Interviewer: A binder at this site faces a largely helical surface where glutamates sit close to lysines and an arginine, so it has to accommodate both kinds of charge. The target is tellurite resistance protein TerB, and the binder is an antibody Fv, numbered sequentially along each chain.

The target sequence is: MNFTEEFYEGLANLFYAVSMADKNMTVEEKKSIVKRVEKNWSNSNKSGSEQVYETLRSLIKDKSSSEEAYENFKNYYLTHQEEFSKDVIHDLLVAAHEISNSTAGKNKSELIILAKLYKLFKLA

The starting design is: VH: QVQLVQSGAEVKKPGASVKVSCKASGYTKTGHLMHWVRQAPGQGLEWMGRINPNSGDTKYAPRLQDRVTMTRDTSTSTVYMELSSLRSEDTAVYYCARGRAKSISSLAYWGQGTTVTVSS VL: DVVMTQSPLSLPVTLGQPASISCKSSQSLSESNGGQDLNWFQQRPGQSPRRLIYEASFRSSGVPDRFSGSGSGTDFTLKISRVEAEDVGVYYCMQFFQLPLTFGQGTRLEIK

The predicted pose of the binder on its target:
């Protein structure tokens, strides 16, 4: 499976949105996201991990809001839906849940982003 | 995959100007900063400036800001670097380079280089 | 401007032996989140620069695992665990903490 740079940029935006809903992303959170991408969506030469890492770094440096990042992913998804098979969507939802902070009261913004994500995949 | 393809070698006289082009092939993204870096014979790398190809916004190295101009043509995915009032010390290989992310100056992709020779 | 100082400037190495290159910056390259704004590049004879290491310690795609980067703040190191003939070239560190981007002077690696 060969995923494009744009696909990985989309993933990075989604995972940033889910992890940053109420907090700044730490270096350890960034590393954790990259490892997850390596596990689930690797190309043969690790170019995807590199793309995700540098996209996350750019979003952090720009102090992007989680809403902006989510909209970037949504726009990519709506224009590239053929790349999102049922298996890709499943793995994406699993990863998004694992990345989110776990306590509901502490992470209202993450829960809102997750709810938007479920709505997006059922509407598309 | 991104490929950066530059225009061919140039020979110029002192006082002239040179304009080097850099075209991104496989280009499906916009807004990634394009940087220019030069290397005089036998010497190291010198950053010249960068342009945002969407907005046209530029930042130049202070040493060169009075002589360098960067522009773009969005219809052809091409950026240009023009250096005026050329001197012999401007003889160098000129590279364009781009990061993987829009705001990070990581220089992951490099063009093949354009040799500019300034001689009387 | 951030001054980047490499040592050594010339590095003859026996094939198969390790190599180590130092890069020091005139100010810290650490972001508040711990990120290090330092990349390493390799330039083989007659070729364009190629990024080897980004953010001090991460290998770029396609770079062999014999290359590694380390360091933080002002002190950074590139290591090659076993030098091969194809590693001949000039190695540059570059900071991207602030504009202008600045490079070290380069370290010329050659097989003795």
């Amino acid at each position: 499976m060969n995923f494009t740079e744009e696909f990985y940029e989309g993933l990075a935006n989604l995972f940033y949105a889910v992890s940053m809903a109420d907090k700044n992303m730490t270096v350890e959170e960034k590393k954790s996201i990259v490892k997850r991408v390596e596990k689930n969506w690797s190309n043969s030469n690790k170019s995807g991990s590199e793309q995700v890492y540098e996209t996350l770094r750019s979003l952090i440096k720009d102090k992007s809001s989680s809403e902006e990042a989510y909209e970037n992913f949504k726009n990519y998804y709506l224009t590239h839906q053929e790349e999102f098979s049922k298996d890709v969507i499943h793995d994406l939802l699993v990863a998004a849940h694992e990345i989110s902070n776990s306590t509901a009261g502490k992470n209202k913004s993450e829960l809102i982003i997750l709810a938007k994500l479920y709505k997006l995949f059922k509407l598309a | 995959q991104v490929q950066l393809v530059q225009s061919g070698a140039e020979v110029k006289k002192p006082g002239a100007s040179v304009k080097v082009s850099c075209k991104a092939s496989g280009y499906t993204k916009t807004g990634h900063l394009m940087h220019w870096v030069r290397q005089a014979p036998g010497q190291g790398l010198e950053w010249m400036g960068r342009i945002n190809p969407n907005s046209g916004d530029t930042k130049y190295a202070p040493r060169l800001q009075d002589r360098v101009t960067m522009t773009r043509d969005t219809s052809t995915s091409t950026v240009y670097m023009e250096l005026s009032s050329l001197r012999s010390e401007d003889t160098a290989v000129y590279y364009c380079a781009r990061g993987r992310a829009k705001s990070i100056s990581s220089l992951a992709y490099w063009g093949q280089g354009t040799t500019v020779t300034v001689s009387s | 401007d951030v001054v980047m100082t490499q040592s050594p400037l010339s590095l003859p190495v026996t094939l198969g032996q390790p190599a180590s290159i130092s890069c020091k910056s005139s100010q810290s390259l650490s972001e508040s989140n711990g990120g290090q704004d330092l990349n390493w590049f390799q330039q083989r004879p007659g070729q364009s620069p190629r990024r080897l290491i980004y953010e001090a310690s991460f290998r770029s795609s396609g770079v062999p695992d014999r290359f590694s980067g380390s360091g933080s703040g002002t002190d950074f190191t590139l290591k090659i665990s076993r030098v091969e003939a194809e590693d001949v070239g000039v190695y540059y560190c570059m900071q991207f903490f602030q504009l202008p981007l600045t490079f070290g002077q380069g370290t010329r690696l050659e097989i003795k």

Designer: Every structure and outcome here is a computational prediction, with no laboratory measurement behind it.

Interviewer: How does I to L at VH position 104 fare against the start?

Designer: Better, by prediction, so it becomes the current lead. In CDR-H3, isoleucine rests against the target's R57, S58 and K61, while leucine lies against E54 and R57. Both are hydrophobic, so leucine's different branching may suit this helix better. Elsewhere, VH Y27 gains contact with target E5, and VL E55 loses its salt bridge to target K30.

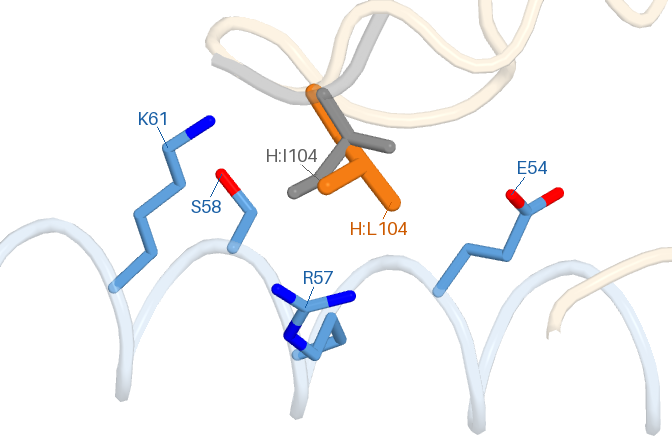
I to L at VH position 104, with the old side chain gray, the new one orange, and target E54, R57, S58 and K61 blue. In every panel, a dashed line is a polar contact in that particular model; some don't hold up in repeat predictions, and the text doesn't count them.

Interviewer: Is binding worse or better with E to W at VL position 55?

Designer: Predicted binding is far worse. This CDR-L2 glutamate pairs with target R57 and hydrogen-bonds to Y53, nestling against both. With tryptophan, the antibody cannot be placed reliably. Lost charge and added bulk are both plausible causes.

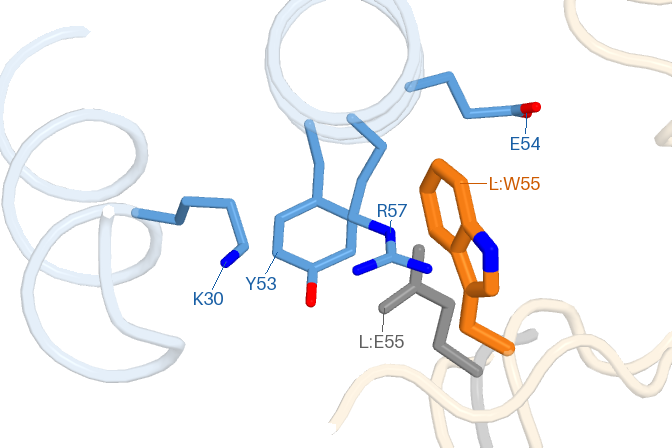
E to W at VL position 55, with target K30, Y53, E54 and R57.

Interviewer: Do R to Q at position 100 and S to R at position 103, both in VH, damage the interface?

Designer: Yes, binding is expected to suffer badly. In CDR-H3, Q100 gives up arginine's salt bridges to target E5 and E50, though it hydrogen-bonds to E50. R103 trades serine's hydrogen bonds to target S58 and D62 for a salt bridge with D62. Either substitution, or both, could be responsible.

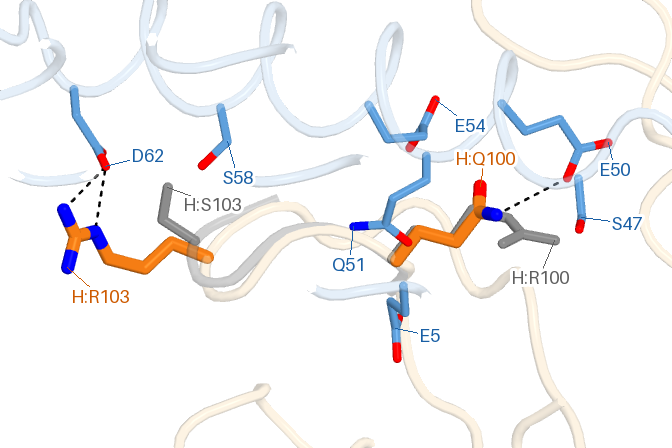
R to Q at VH position 100 and S to R at position 103, with target E5, E50, S58 and D62.

Interviewer: Would I regret ordering S to D at VL position 60?

Designer: Probably, since modelled binding gets worse. The CDR-L2 serine hydrogen-bonds to target E50, whereas aspartate sets a negative charge beside it. VL R51 also loses its salt bridge to that glutamate, so repulsion seems to disturb the neighborhood.

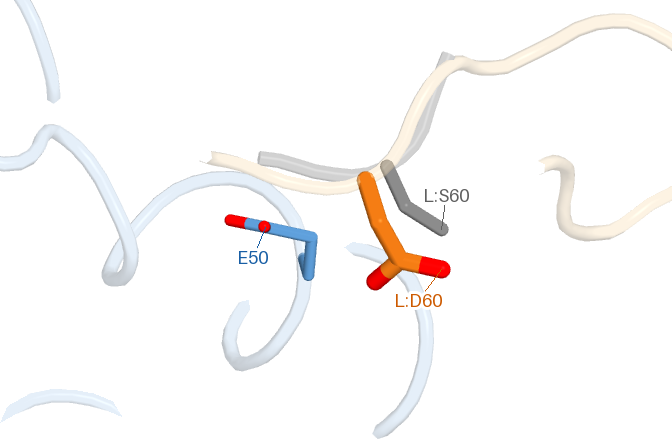
S to D at VL position 60, with target E50.

Interviewer: How does the variant with S to M at VH position 106 and F to L at VL position 96 compare?

Designer: It is predicted to fare worse than the current lead. Methionine leans on target E54 and R57 but forfeits serine's hydrogen bond to E54. In CDR-L3, phenylalanine only grazes target R57 and K61, and leucine just R57. The lost hydrogen bond may matter, but it isn't tested separately.

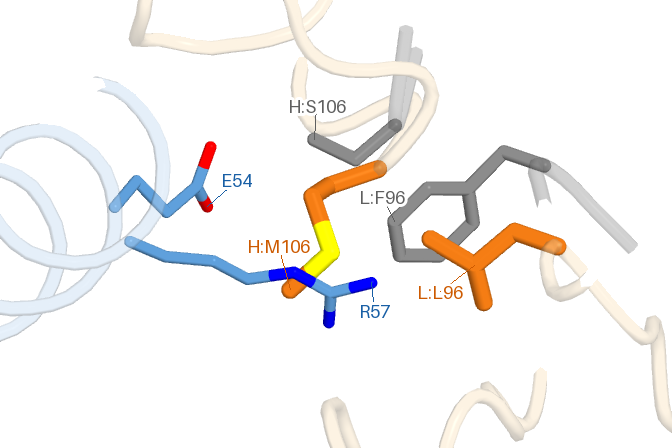
S to M at VH position 106 and F to L at VL position 96, with target E54 and R57.

Interviewer: Is binding better or worse with E to K at VL position 55?

Designer: Far worse in the prediction, with no dependable bound arrangement. Lysine puts a positive charge where glutamate pairs with target R57. Taken with the tryptophan variant, this suggests that the acid's bonds to target R57 and Y53 help anchor the antibody.

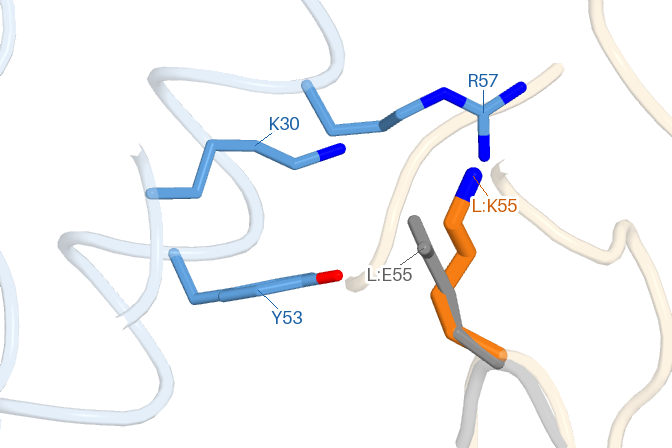
E to K at VL position 55, overlaid on the earlier design's pose, with target K30, Y53 and R57.

Interviewer: Does L to H at VH position 104, together with N to L at VL position 33, harm the interface?

Designer: Yes, computed binding drops sharply, and no trustworthy complex emerges. Histidine is more polar than the leucine lying against target E54 and R57. In CDR-L1, a leucine side chain cannot hydrogen-bond as asparagine does to the backbone of target M25. Either could contribute.

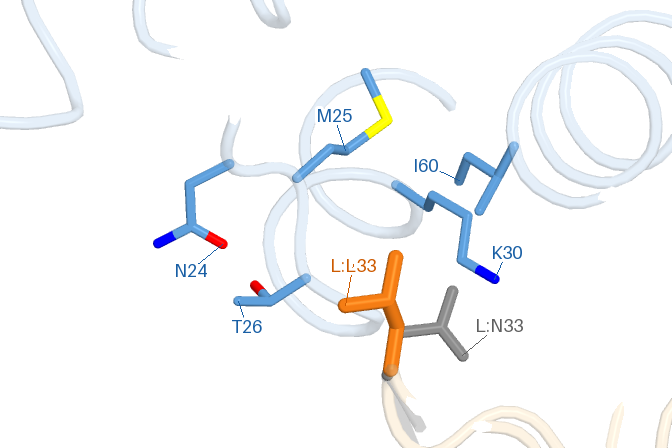
N to L at VL position 33, with target N24, M25, T26, K30 and I60.

Interviewer: Are K to P at VH position 102 and N to D at VL position 33 something I'd regret ordering?

Designer: No, predicted binding improves, and both join the current lead. VL D33 exchanges the hydrogen bond to target M25 for a salt bridge with K30 and contact with I60. VH position 102 only brushes the target before and after. The new charge pair is an appealing explanation, but proline may also help by stiffening CDR-H3.

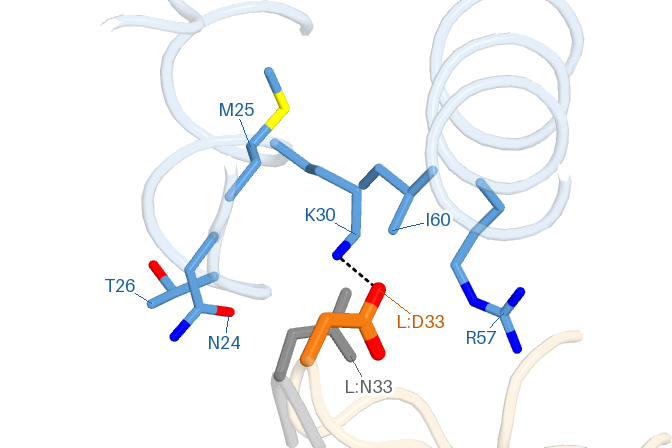
N to D at VL position 33, with target M25, K30, R57 and I60.

Interviewer: How do R to S at VH position 100 and F to T at VL position 96 fare together?

Designer: Worse, as modelled. Serine keeps the backbone hydrogen bond to target Q51 but lacks arginine's salt bridge to E50, and VL S60 lets go of that glutamate too. Threonine loses phenylalanine's faint contact with target R57 and K61. I can't divide the cost between them.

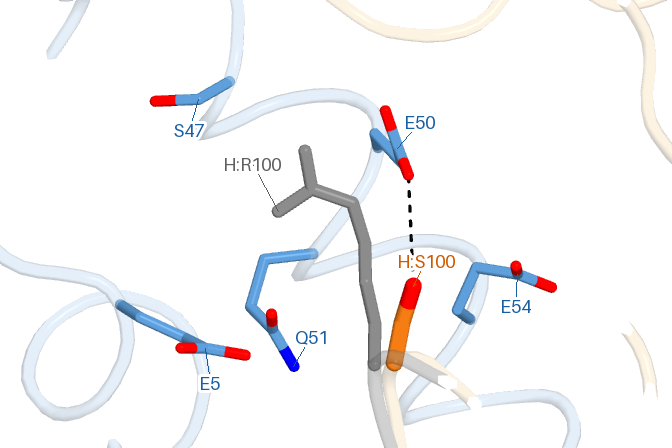
R to S at VH position 100, with target E5, E50, Q51 and E54.

Interviewer: Does K to F at VH position 29 make binding worse or better?

Designer: Neither; it is predicted to stay about the same, and lysine is kept. This CDR-H1 residue pairs with target E5 and E9 in the starting design, but has no lasting contact in the current lead. Phenylalanine finds none either, which may explain the tolerance.

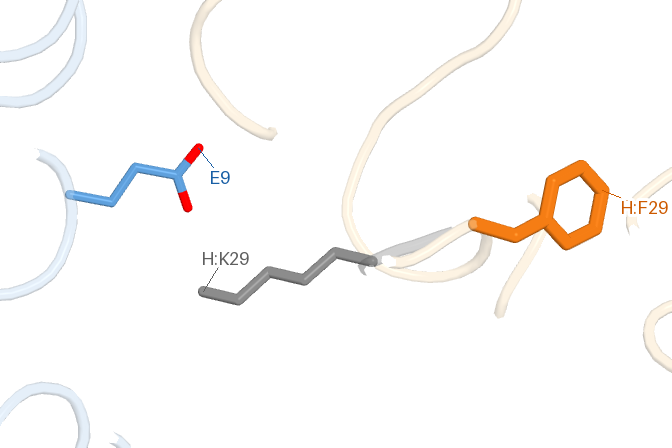
K to F at VH position 29, with target E9.

Interviewer: Is the interface damaged by R to N at VH position 98 plus D to L at VL position 33?

Designer: Yes, binding is expected to suffer greatly, and the antibody's placement becomes uncertain. VH R98 pairs with target E5 and VL D33 with target K30, so both substitutions remove a complementary charge. Leucine at 33 again appears in a steep decline, though again in company.

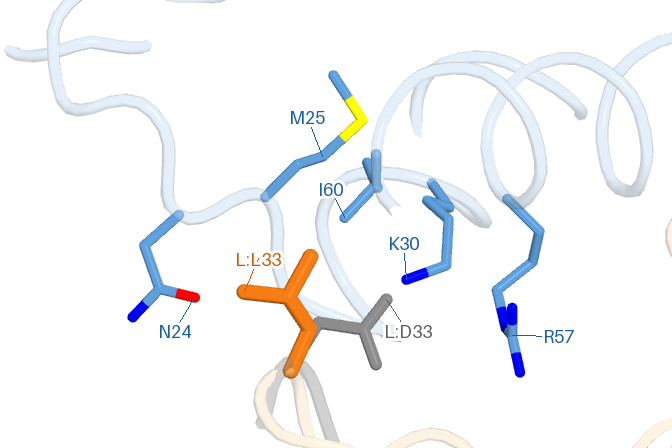
D to L at VL position 33, overlaid on the earlier design's pose, with target K30, R57 and I60.

Interviewer: Would I regret ordering D to E at position 33 with G to A at position 34, both in VL?

Designer: Not really; predicted binding is about unchanged, and the current lead stays. Glutamate leaves target K30 and I60 to rest on T26, with a hydrogen bond between its backbone and V27's. Where glycine merely skims target V27, alanine contacts R57 and makes a backbone hydrogen bond to K30. These gains may offset the lost salt bridge.

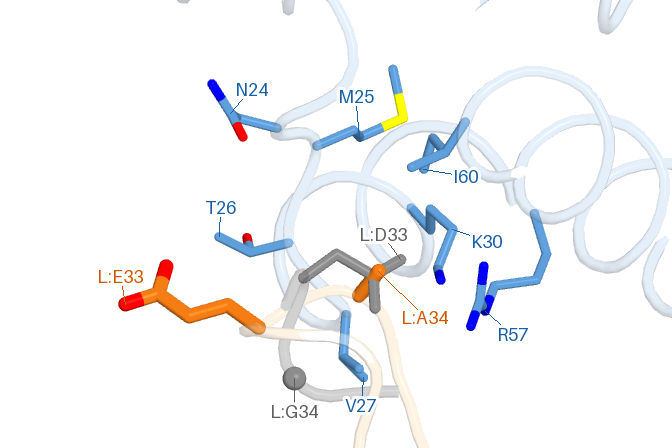
D to E at VL position 33 and G to A at position 34, with target T26, V27, K30 and R57.

Interviewer: How does R to N at VH position 100 fare?

Designer: About equally, by prediction, so arginine stays. Asparagine loses the salt bridge to target E50, keeps the backbone hydrogen bond to Q51, and adds a hydrogen bond to E54. Positive charge therefore seems dispensable here, and its loss alone cannot explain the glutamine and serine variants.

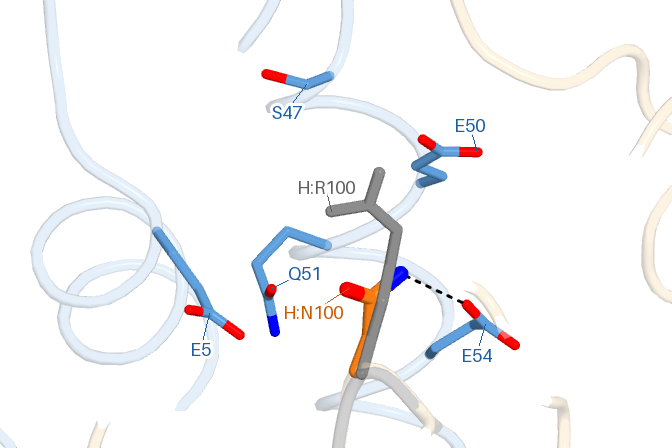
R to N at VH position 100, with target E50, Q51 and E54.

Interviewer: Is binding worse or better with S to P at VH position 105 and S to L at VL position 30?

Designer: Better in the prediction, and both are carried forward. Neither position holds a stable contact with the target before or after, so direct interactions don't explain it. Nearby, VH L104 gains contact with target S58 and K61, and VL D33 adds a backbone hydrogen bond to target K30. The loops may be settling differently.

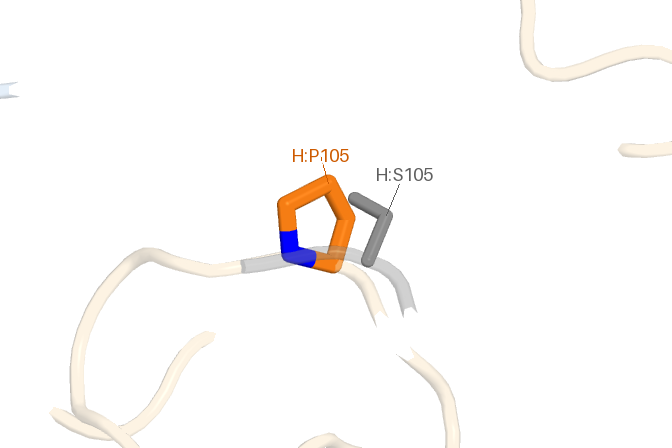
S to P at VH position 105, with no target residue near enough to be drawn.

Interviewer: Do A to Q at VH position 101 and G to Y at VL position 34 hurt the interface?

Designer: Yes, modelled binding is far weaker, with no reliable pose. The alanine lightly touches target E9, Q51, E54, T55 and S58, and the glycine sits by V27. Larger side chains may not fit, though neither substitution is examined alone.

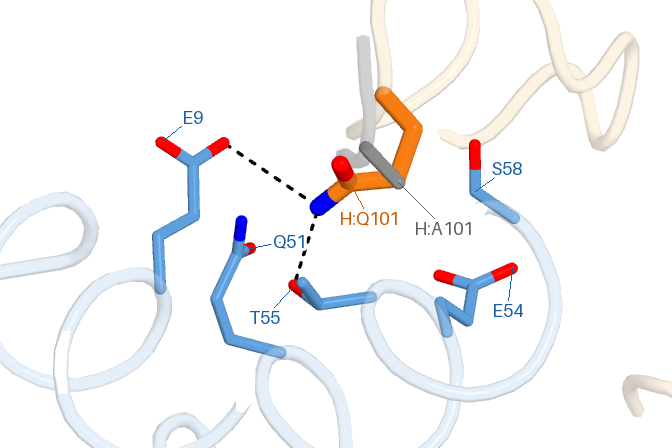
A to Q at VH position 101, with target E9, Q51, E54, T55 and S58.

Interviewer: Which design comes out best overall?

Designer: The one carrying P102, L104 and P105 in VH, with L30 and D33 in VL. It is predicted to bind far better than the start, with a confidently modelled interface.

Its sequence is: VH: QVQLVQSGAEVKKPGASVKVSCKASGYTKTGHLMHWVRQAPGQGLEWMGRINPNSGDTKYAPRLQDRVTMTRDTSTSTVYMELSSLRSEDTAVYYCARGRAPSLPSLAYWGQGTTVTVSS VL: DVVMTQSPLSLPVTLGQPASISCKSSQSLLESDGGQDLNWFQQRPGQSPRRLIYEASFRSSGVPDRFSGSGSGTDFTLKISRVEAEDVGVYYCMQFFQLPLTFGQGTRLEIK

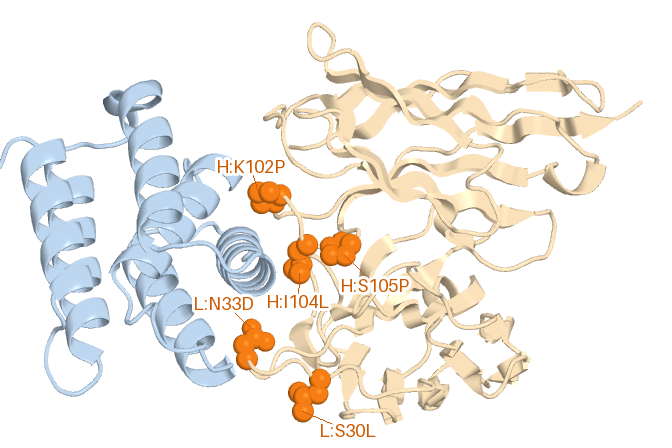
The whole final complex, with the target pale blue, the binder pale orange, and side chains that differ from the start as orange spheres.

Interviewer: So what does this target want from a binder?

Designer: The predictions favor matching charge patch by patch. The target's K30, R57 and K61 are met by VL acids at 31, 33, 37 and 55, with the clearest evidence for E55. The target's E5, E50 and E54 take positive or hydrogen-bonding partners, including VL R51, VH S106, VH Y109, and arginine or asparagine at VH 100.

They also favor leucine at VH 104 against the helix, beside VH S103, which hydrogen-bonds to target S58 and D62. The aromatic VL Y54 and F58 rest on target Y53. Prolines at VH 102 and 105 accompany gains, but only in paired substitutions.

Avoid tryptophan or lysine at VL 55, and aspartate at VL 60, next to target E50. With less certainty, because they come in pairs, the variants argue against leucine at VL 33, histidine at VH 104, and large side chains at VH 101, 103 and 106 or VL 34.